Biochemist: A phenylalanine sits on a loop of our target, in a site framed by helices and strands. The protein is an AlpA family phage regulatory protein from Alteromonas, and the binder is a nanobody.

Target: MTHIPHLKILRKSEVAETLGISLSGVREKTVHGLLPPFISLGPKKIGYLSHEIQAVISALSVGQGDEEIRKLISELVGKRKQYSEAITQSLFRPVGAEL

Starting nanobody: QVQLQESGGGLVQAGDSLRLSCAASGRTSDIARSGWFRQAPGKEREFVAGIYRPPTLTHYADFVKGRFTISRDNVKNTVYLQMNSLKPEDTAVYYCAASPDAVYGWNSEYFDYWGQGTQVTVSS

Computed backbone of the complex, before any changes:
Amino acid sequence: MTHIPHLKILRKSEVAETLGISLSGVREKTVHGLLPPFISLGPKKIGYLSHEIQAVISALSVGQGDEEIRKLISELVGKRKQYSEAITQSLFRPVGAEL
Amino acid sequence: QVQLQESGGGLVQAGDSLRLSCAASGRTSDIARSGWFRQAPGKEREFVAGIYRPPTLTHYADFVKGRFTISRDNVKNTVYLQMNSLKPEDTAVYYCAASPDAVYGWNSEYFDYWGQGTQVTVSS
């Protein structure tokens, strides 16, 4: 049984507000691997996954340092494809096909 | 601006190894991620390997199957592609690319800076 997080997209300004930092601070942290790589939403539009931002906040709340956060982000990003495939499979799985 | 220059291509035999280098110059502090693409004659350019600024955050195309490793030397501003167990189907022009944006996704449209390419030819 795969546990799939609720997917919600936060805009860069929402991430900045949530973390209490500037927009340039969000970019700087993302470039240095202290926030996850963002998702393109179209021309010049980006977003972040809410559950990944919550995981970073959780790590910060218990005093984890930069290297621990970078490791966490690597793990979060590594699961993106798995979650996408699980959701798609559950949406398109035929009901009762075997019987 | 950022300028990229590939080197290390050549003619090798199947099973050989080759290391490509991509030297960056200009405003290299703006680079958030780099990647290698390749293009064989008559085919579309395809993603090979990518690396974000954290060196442990890497991605590989499925056809790589652990044969290639991307790495970066931040002192030299150089990205490497170590290619092992080369096959004739790896024959292509290999391009280095870079972007100021740490976006998820390795489509060529996400990259602002490109090198001129280096030819890799793998004979059987």

Structural biologist: Every structure and binding change here is a computational prediction, with no measurement behind it. Numbering runs sequentially along each chain, without an antibody scheme. Each design mutates the best nanobody so far, the reference, and is compared with it.

Biochemist: What does Leu57→Val + Ala102→Gly + Val103→Pro do?

Structural biologist: It is expected to reduce affinity. In the reference, CDR2's Leu57 touches target Pro37, Ser74 and Val77. In CDR3, Ala102 makes a backbone hydrogen bond with target Phe38, and Val103 lies against that phenylalanine. Glycine might loosen this pairing, but the mutant has no reliable pose to inspect.

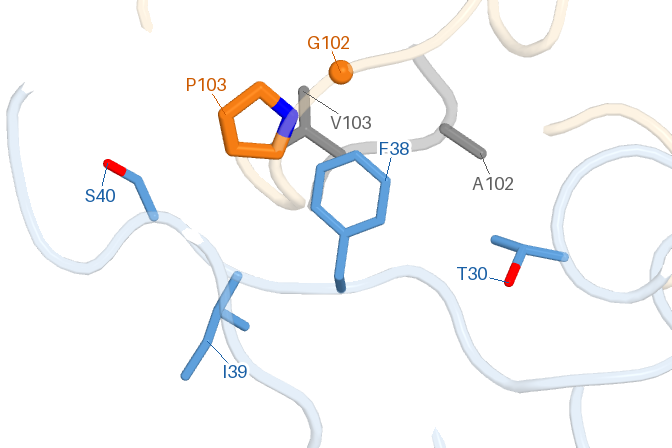
Val103→Pro and Ala102→Gly near target Thr30, Phe38 and Ser40, with old side chains gray, new ones orange and target residues blue. These views use one predicted model apiece and draw its polar contacts as dashes; the text goes by what most predictions agree on, which may be fewer bonds.

Biochemist: And Tyr52→Phe + Arg53→Gly + Tyr104→Trp?

Structural biologist: That design is predicted to bind more weakly. Tyr52 ordinarily meets target Pro37, Arg53 meets target Val31, and Tyr104 rests on target Val77 and Arg80. With the new placement uncertain, no single mutation can take the blame.

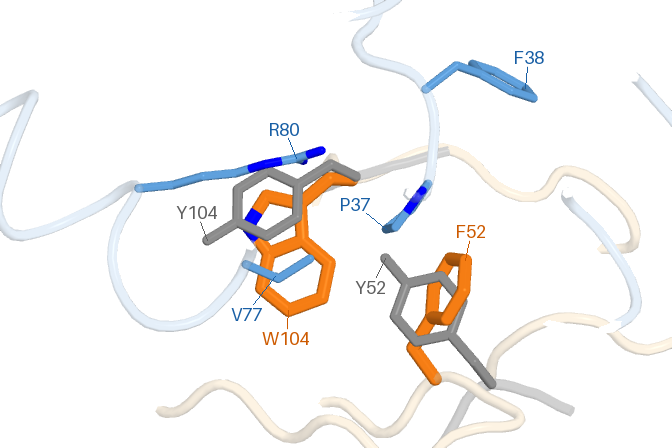
Tyr104→Trp and Tyr52→Phe with target Pro37, Phe38, Val77 and Arg80.

Biochemist: What about Ala102→Gly + Tyr104→Asp + Ser108→Ala?

Structural biologist: It is less likely to bind, by the model, and its pose is unsettled. Ser108 has no stable contact to lose. Aspartate might seem a partner for target Arg80, but it probably cannot replace the ring covering target Val77.

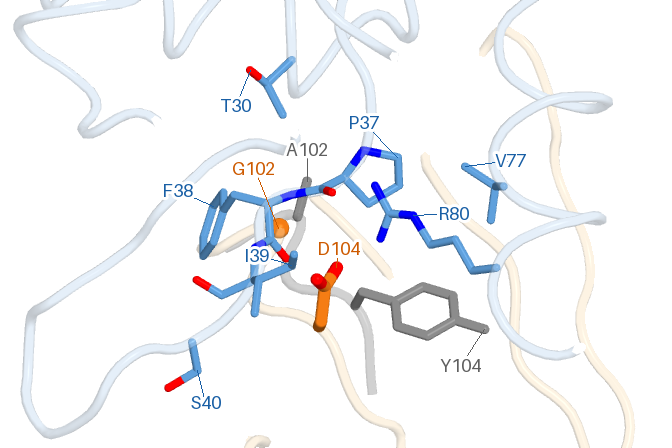
Tyr104→Asp and Ala102→Gly laid onto the reference pose, near target Thr30, Phe38, Val77 and Arg80.

Biochemist: How does Asp30→Ser + Leu57→Ile + Tyr104→Phe fare?

Structural biologist: It is expected to hurt. CDR1's Asp30 only grazes target Arg27, and the other mutations are conservative, moving a branch and removing a hydroxyl. No dependable pose emerges, and the old contacts don't explain the loss.

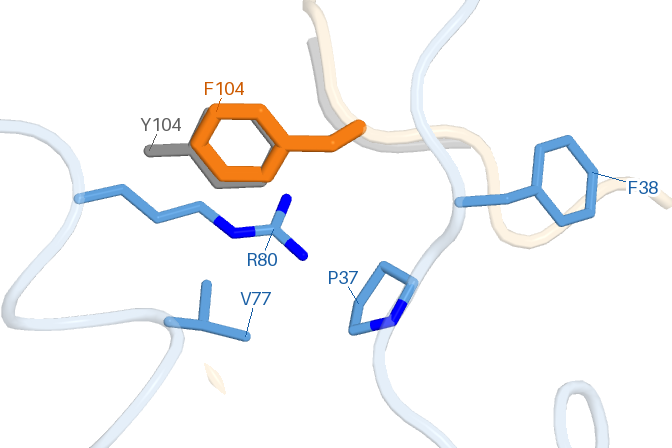
Tyr104→Phe beside target Pro37, Phe38, Val77 and Arg80.

Biochemist: What happens with Pro54→Asn?

Structural biologist: The nanobody is predicted to bind more tightly, and this becomes the reference. The CDR2 proline lies against target His32 and Gly33, whereas asparagine hydrogen-bonds to the backbone of target Arg70. Arg53 also gains a hydrogen bond to target His32, and Thr56's backbone gains one to target Ser74, though Val103 leaves target Ser40. Removing proline's constraint may let the loop resettle.

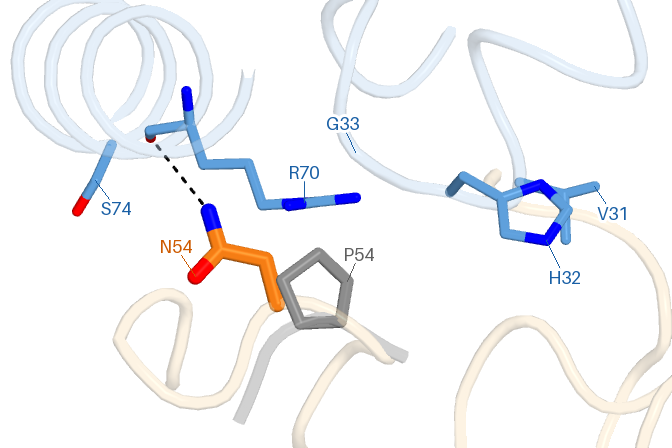
Pro54→Asn among target His32, Gly33, Arg70 and Ser74.

Biochemist: From there, Arg53→Gly + Leu57→Ser?

Structural biologist: Affinity is expected to fall sharply. Glycine removes the side chain bonded to target His32, and small, polar serine is a poor substitute for leucine against target Pro37 and Val77. Either could matter, but the new contacts are uncertain.

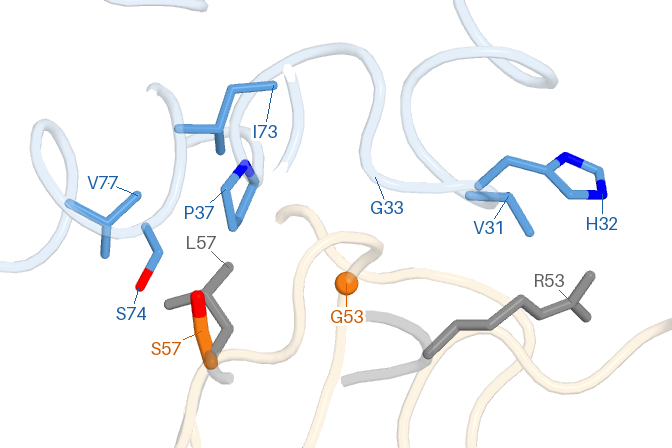
Leu57→Ser and Arg53→Gly laid onto the reference pose, near target His32, Pro37 and Val77.

Biochemist: What of Ser29→Phe + Pro55→Ile + Thr56→Asp?

Structural biologist: They are expected to enhance affinity, and all are kept. Neither Ser29 nor Pro55 has a steady contact, but Phe29 reaches target His32, and Ile55 nestles against target Gly33, Pro37, Arg70 and Ile73. Asp56 retains the backbone bond to target Ser74. Asn54 switches its bond to the backbone of target Val31, and Arg53 releases target His32. The added nonpolar packing plausibly drives the gain.

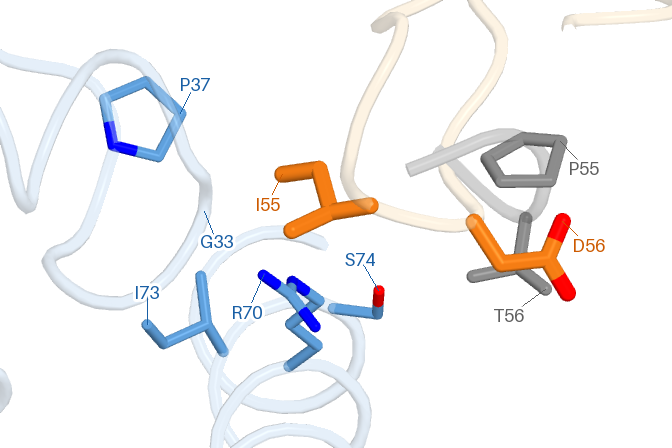
Pro55→Ile and Thr56→Asp near target Pro37, Arg70, Ile73 and Ser74, with the old binder laid onto the new pose.

Biochemist: And Tyr52→Val + Pro100→Phe + Tyr110→Phe?

Structural biologist: By the model, that is far less likely to bind, with no trustworthy pose. Valine removes the ring against target Pro37, Phe100 adds bulk where proline skims target Arg27 and Val31, and Phe110 lacks the hydroxyl that presumably makes tyrosine's hydrogen bond to target Ser40. Their effects can't be separated.

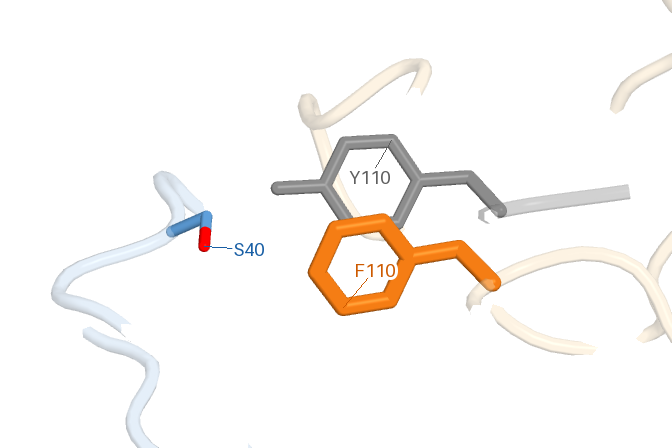
Tyr110→Phe beside target Ser40.

Biochemist: What does Val103→Pro do alone?

Structural biologist: Predicted binding is about unchanged, so valine stays. Both residues contact target Phe38. This tolerance suggests that proline was not the main problem in the earlier combination, although the background differs.

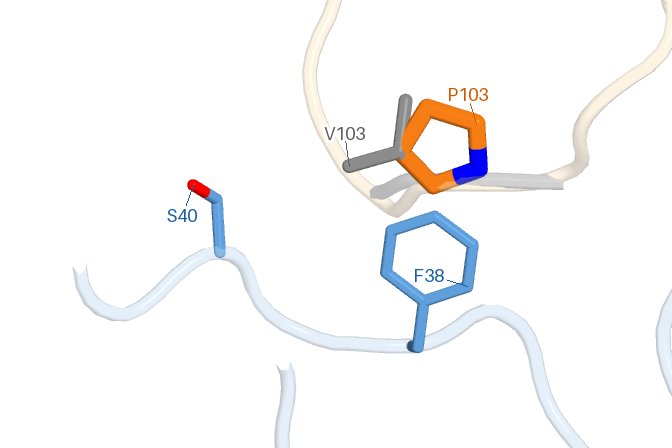
Val103→Pro with target Phe38 and Ser40.

Biochemist: How about Ile55→Thr + Asp56→Leu?

Structural biologist: The pair is expected to hurt badly, and the complex becomes ill defined. Threonine offers less nonpolar surface to target Pro37 and Ile73. Since Asp56 bonds through its backbone, I suspect position 55 more, though leucine may contribute.

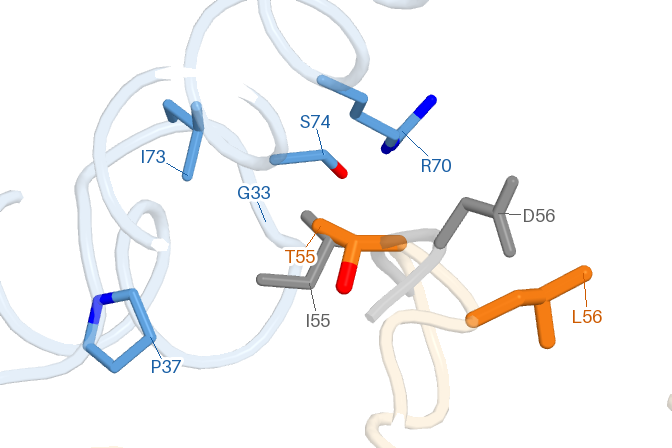
Ile55→Thr and Asp56→Leu laid onto the reference pose, near target Pro37, Ile73 and Ser74.

Biochemist: And Phe29→Gln + Leu57→Thr + Tyr104→Val?

Structural biologist: Weaker binding is predicted. Gln29 gives up target His32 and only brushes target Val31, while Thr57 still touches target Val77. Val104 keeps the backbone bond to target Phe38 but contacts target Pro37 instead of Val77 and Arg80. New packing by Ala102 and Val103 apparently doesn't make up for the lost rings.

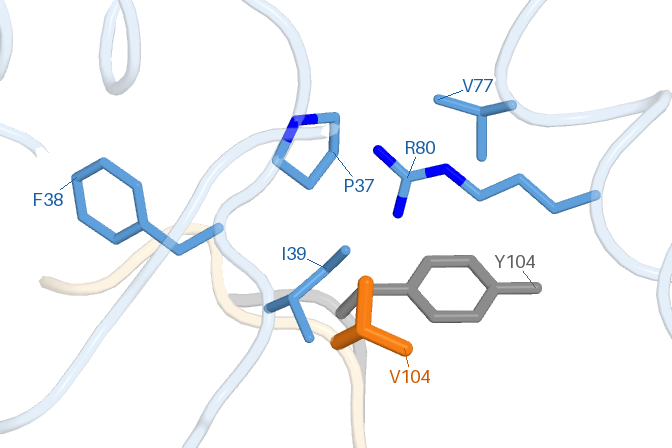
Tyr104→Val near target Pro37, Phe38, Val77 and Arg80.

Biochemist: What about Tyr104→Leu by itself?

Structural biologist: It is expected to reduce affinity greatly, and the nanobody can't be placed with confidence. Hydrophobicity alone seems insufficient. Tyrosine's long, flat side chain may suit target Val77 and Arg80 in a way a branched one cannot.

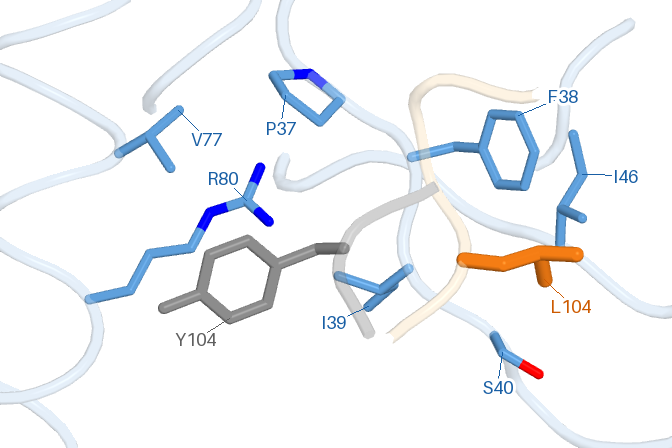
Tyr104→Leu laid onto the reference pose, near target Phe38, Val77 and Arg80.

Biochemist: How does Leu57→Val + Ala102→Val compare?

Structural biologist: It is about as likely to bind, by the model, so the reference stands. Val57 keeps target Val77 and adds Ser74. Val102 keeps alanine's contacts and adds target Val31 and Pro37. Touching more residues need not improve a design.

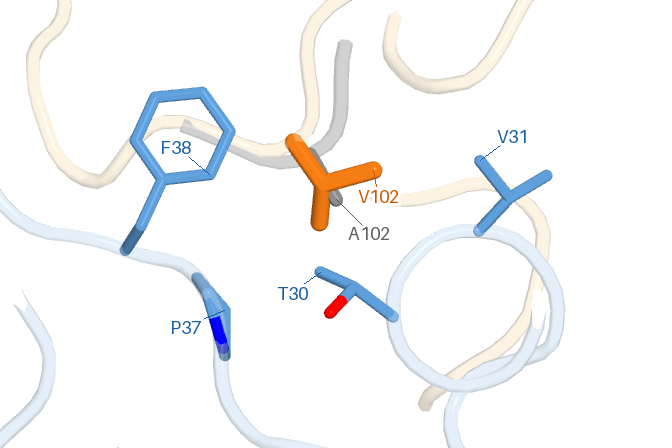
Ala102→Val among target Thr30, Val31, Pro37 and Phe38.

Biochemist: And Tyr104→Trp alone?

Structural biologist: That is predicted to bind more weakly. Tryptophan preserves the backbone bond to target Phe38 and the packing against target Val77 and Arg80, so the contacts offer no explanation. Ring shape or the missing hydroxyl might matter.

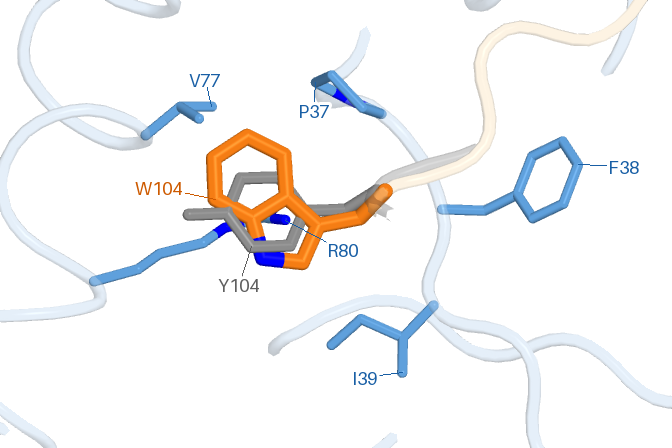
Tyr104→Trp beside target Phe38, Val77 and Arg80.

Biochemist: What comes of Ile55→Asp + Leu57→Ile + Val103→Lys?

Structural biologist: A large loss of affinity is expected, with no convincing pose. Charges replace nonpolar side chains that lie against target Pro37, Ile73 and Phe38. Stripping water from those charges would probably be costly.

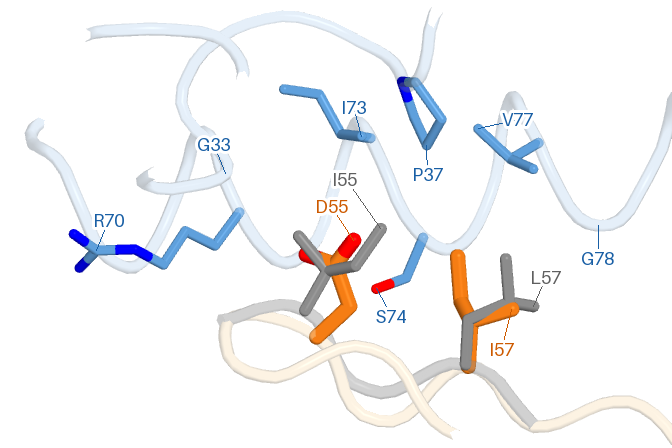
Ile55→Asp and Leu57→Ile laid onto the reference pose, near target Pro37, Arg70, Ile73 and Val77.

Biochemist: And Asp101→Glu + Tyr110→Trp?

Structural biologist: Together they are expected to help, and both join the reference. Glu101 still lies against target Phe38 and adds a salt bridge to target Arg27, plausibly through its longer reach. Trp110 loses tyrosine's hydrogen bond to target Ser40 but packs against both that serine and target Phe38.

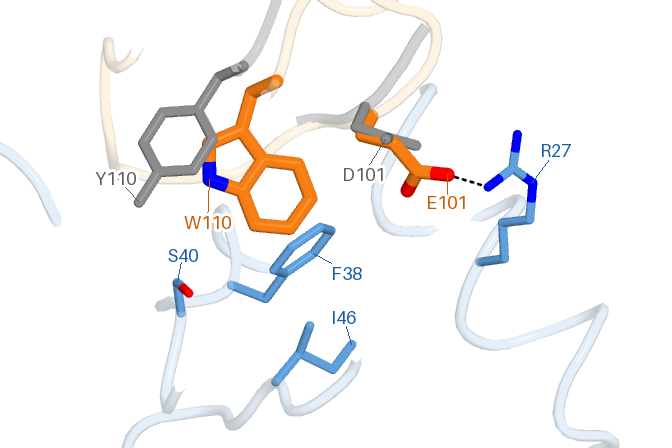
Asp101→Glu and Tyr110→Trp with target Arg27, Phe38, Ser40 and Ile46.

Biochemist: What about Ala102→Leu + Tyr104→Phe?

Structural biologist: Binding is predicted to be much weaker, and the geometry is unresolved. Leucine may crowd the space by target Thr30, where alanine and valine fit, disturbing the backbone bond to target Phe38. Losing Tyr104's hydroxyl could also count.

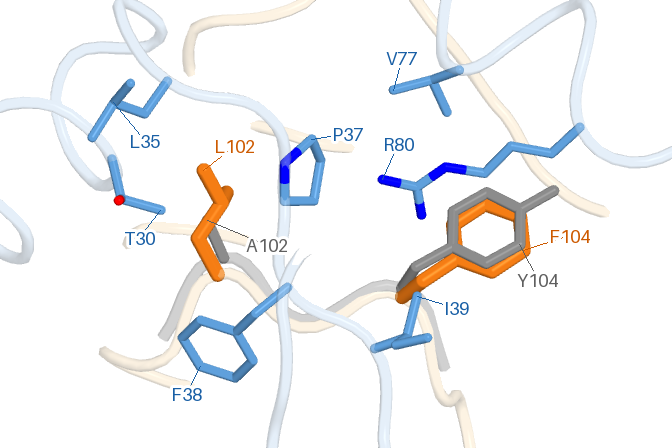
Tyr104→Phe and Ala102→Leu near target Thr30, Phe38, Val77 and Arg80.

Biochemist: How does Ser34→Met + Leu57→Val + Pro100→Ile do?

Structural biologist: It is predicted to bind more tightly and becomes the reference. Ile100's backbone hydrogen-bonds to target Arg27, which proline scarcely reaches. Val57 adds target Ser74 to its Val77 contact, while position 34 has no steady contact before or after. The new bond is a plausible cause, but its effect isn't isolated.

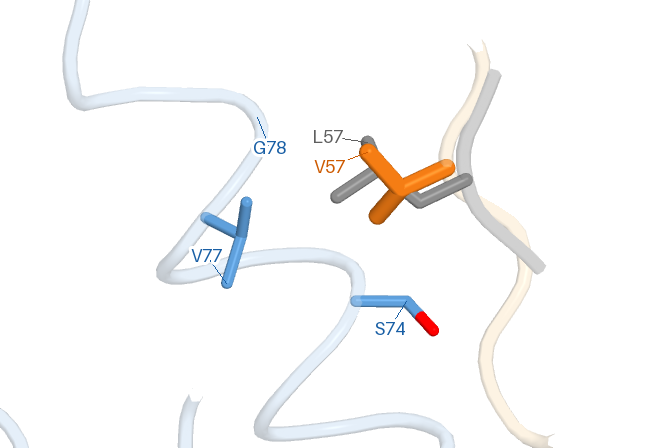
Leu57→Val beside target Ser74, Val77 and Gly78.

Biochemist: And Ile55→Pro?

Structural biologist: That reversion is expected to hurt severely. Proline loses isoleucine's hold on target Gly33, Pro37, Arg70 and Ile73. Asn54's bond swings from target Val31 back to Arg70, and Arg53 and Val103 regain old contacts without compensating. As a lone mutation, it points to Ile55 as an anchor.

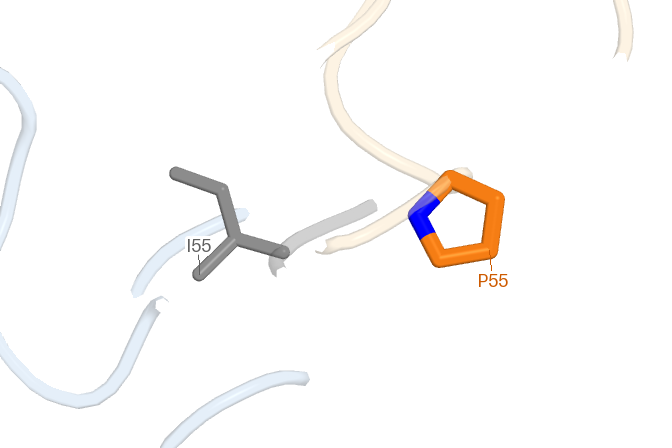
Ile55→Pro, with the old binder laid onto the new pose.

Biochemist: Which design is best overall?

Structural biologist: The one carrying Ser29→Phe + Ser34→Met + Pro54→Asn + Pro55→Ile + Thr56→Asp + Leu57→Val + Pro100→Ile + Asp101→Glu + Tyr110→Trp. It is predicted to bind far more tightly than the start, with a confidently modelled interface.

Its sequence: QVQLQESGGGLVQAGDSLRLSCAASGRTFDIARMGWFRQAPGKEREFVAGIYRNIDVTHYADFVKGRFTISRDNVKNTVYLQMNSLKPEDTAVYYCAASIEAVYGWNSEWFDYWGQGTQVTVSS

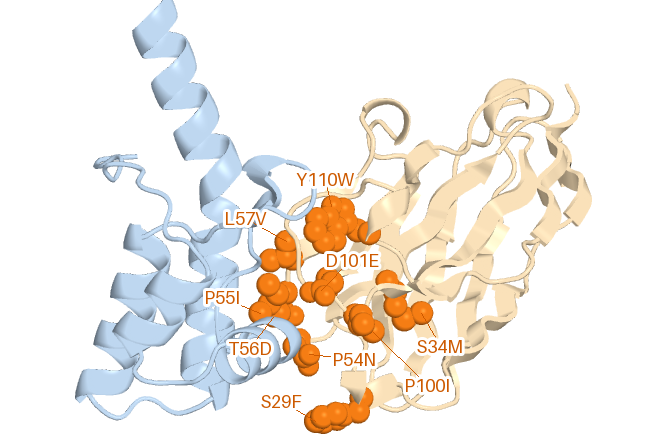
The final complex, with the target pale blue, the binder pale orange and side chains that differ from the start as orange spheres.

Biochemist: So what does this target want from a binder?

Structural biologist: The predictions most clearly favor isoleucine at 55, against target Pro37 and Ile73, and tyrosine at 104, across target Val77 and Arg80. They favor a CDR3 backbone paired with target Phe38, with alanine or valine at 102 and valine or proline at 103.

With support only from combinations, they also favor an aromatic at 29 against target His32, glutamate at 101 and a backbone bond from 100 for target Arg27, and tryptophan at 110 on target Phe38. Asparagine suits 54, and leucine or valine suits 57. They argue against proline or polar residues at 55, probably against glycine or leucine at 102, and against replacing Tyr104, even with another aromatic.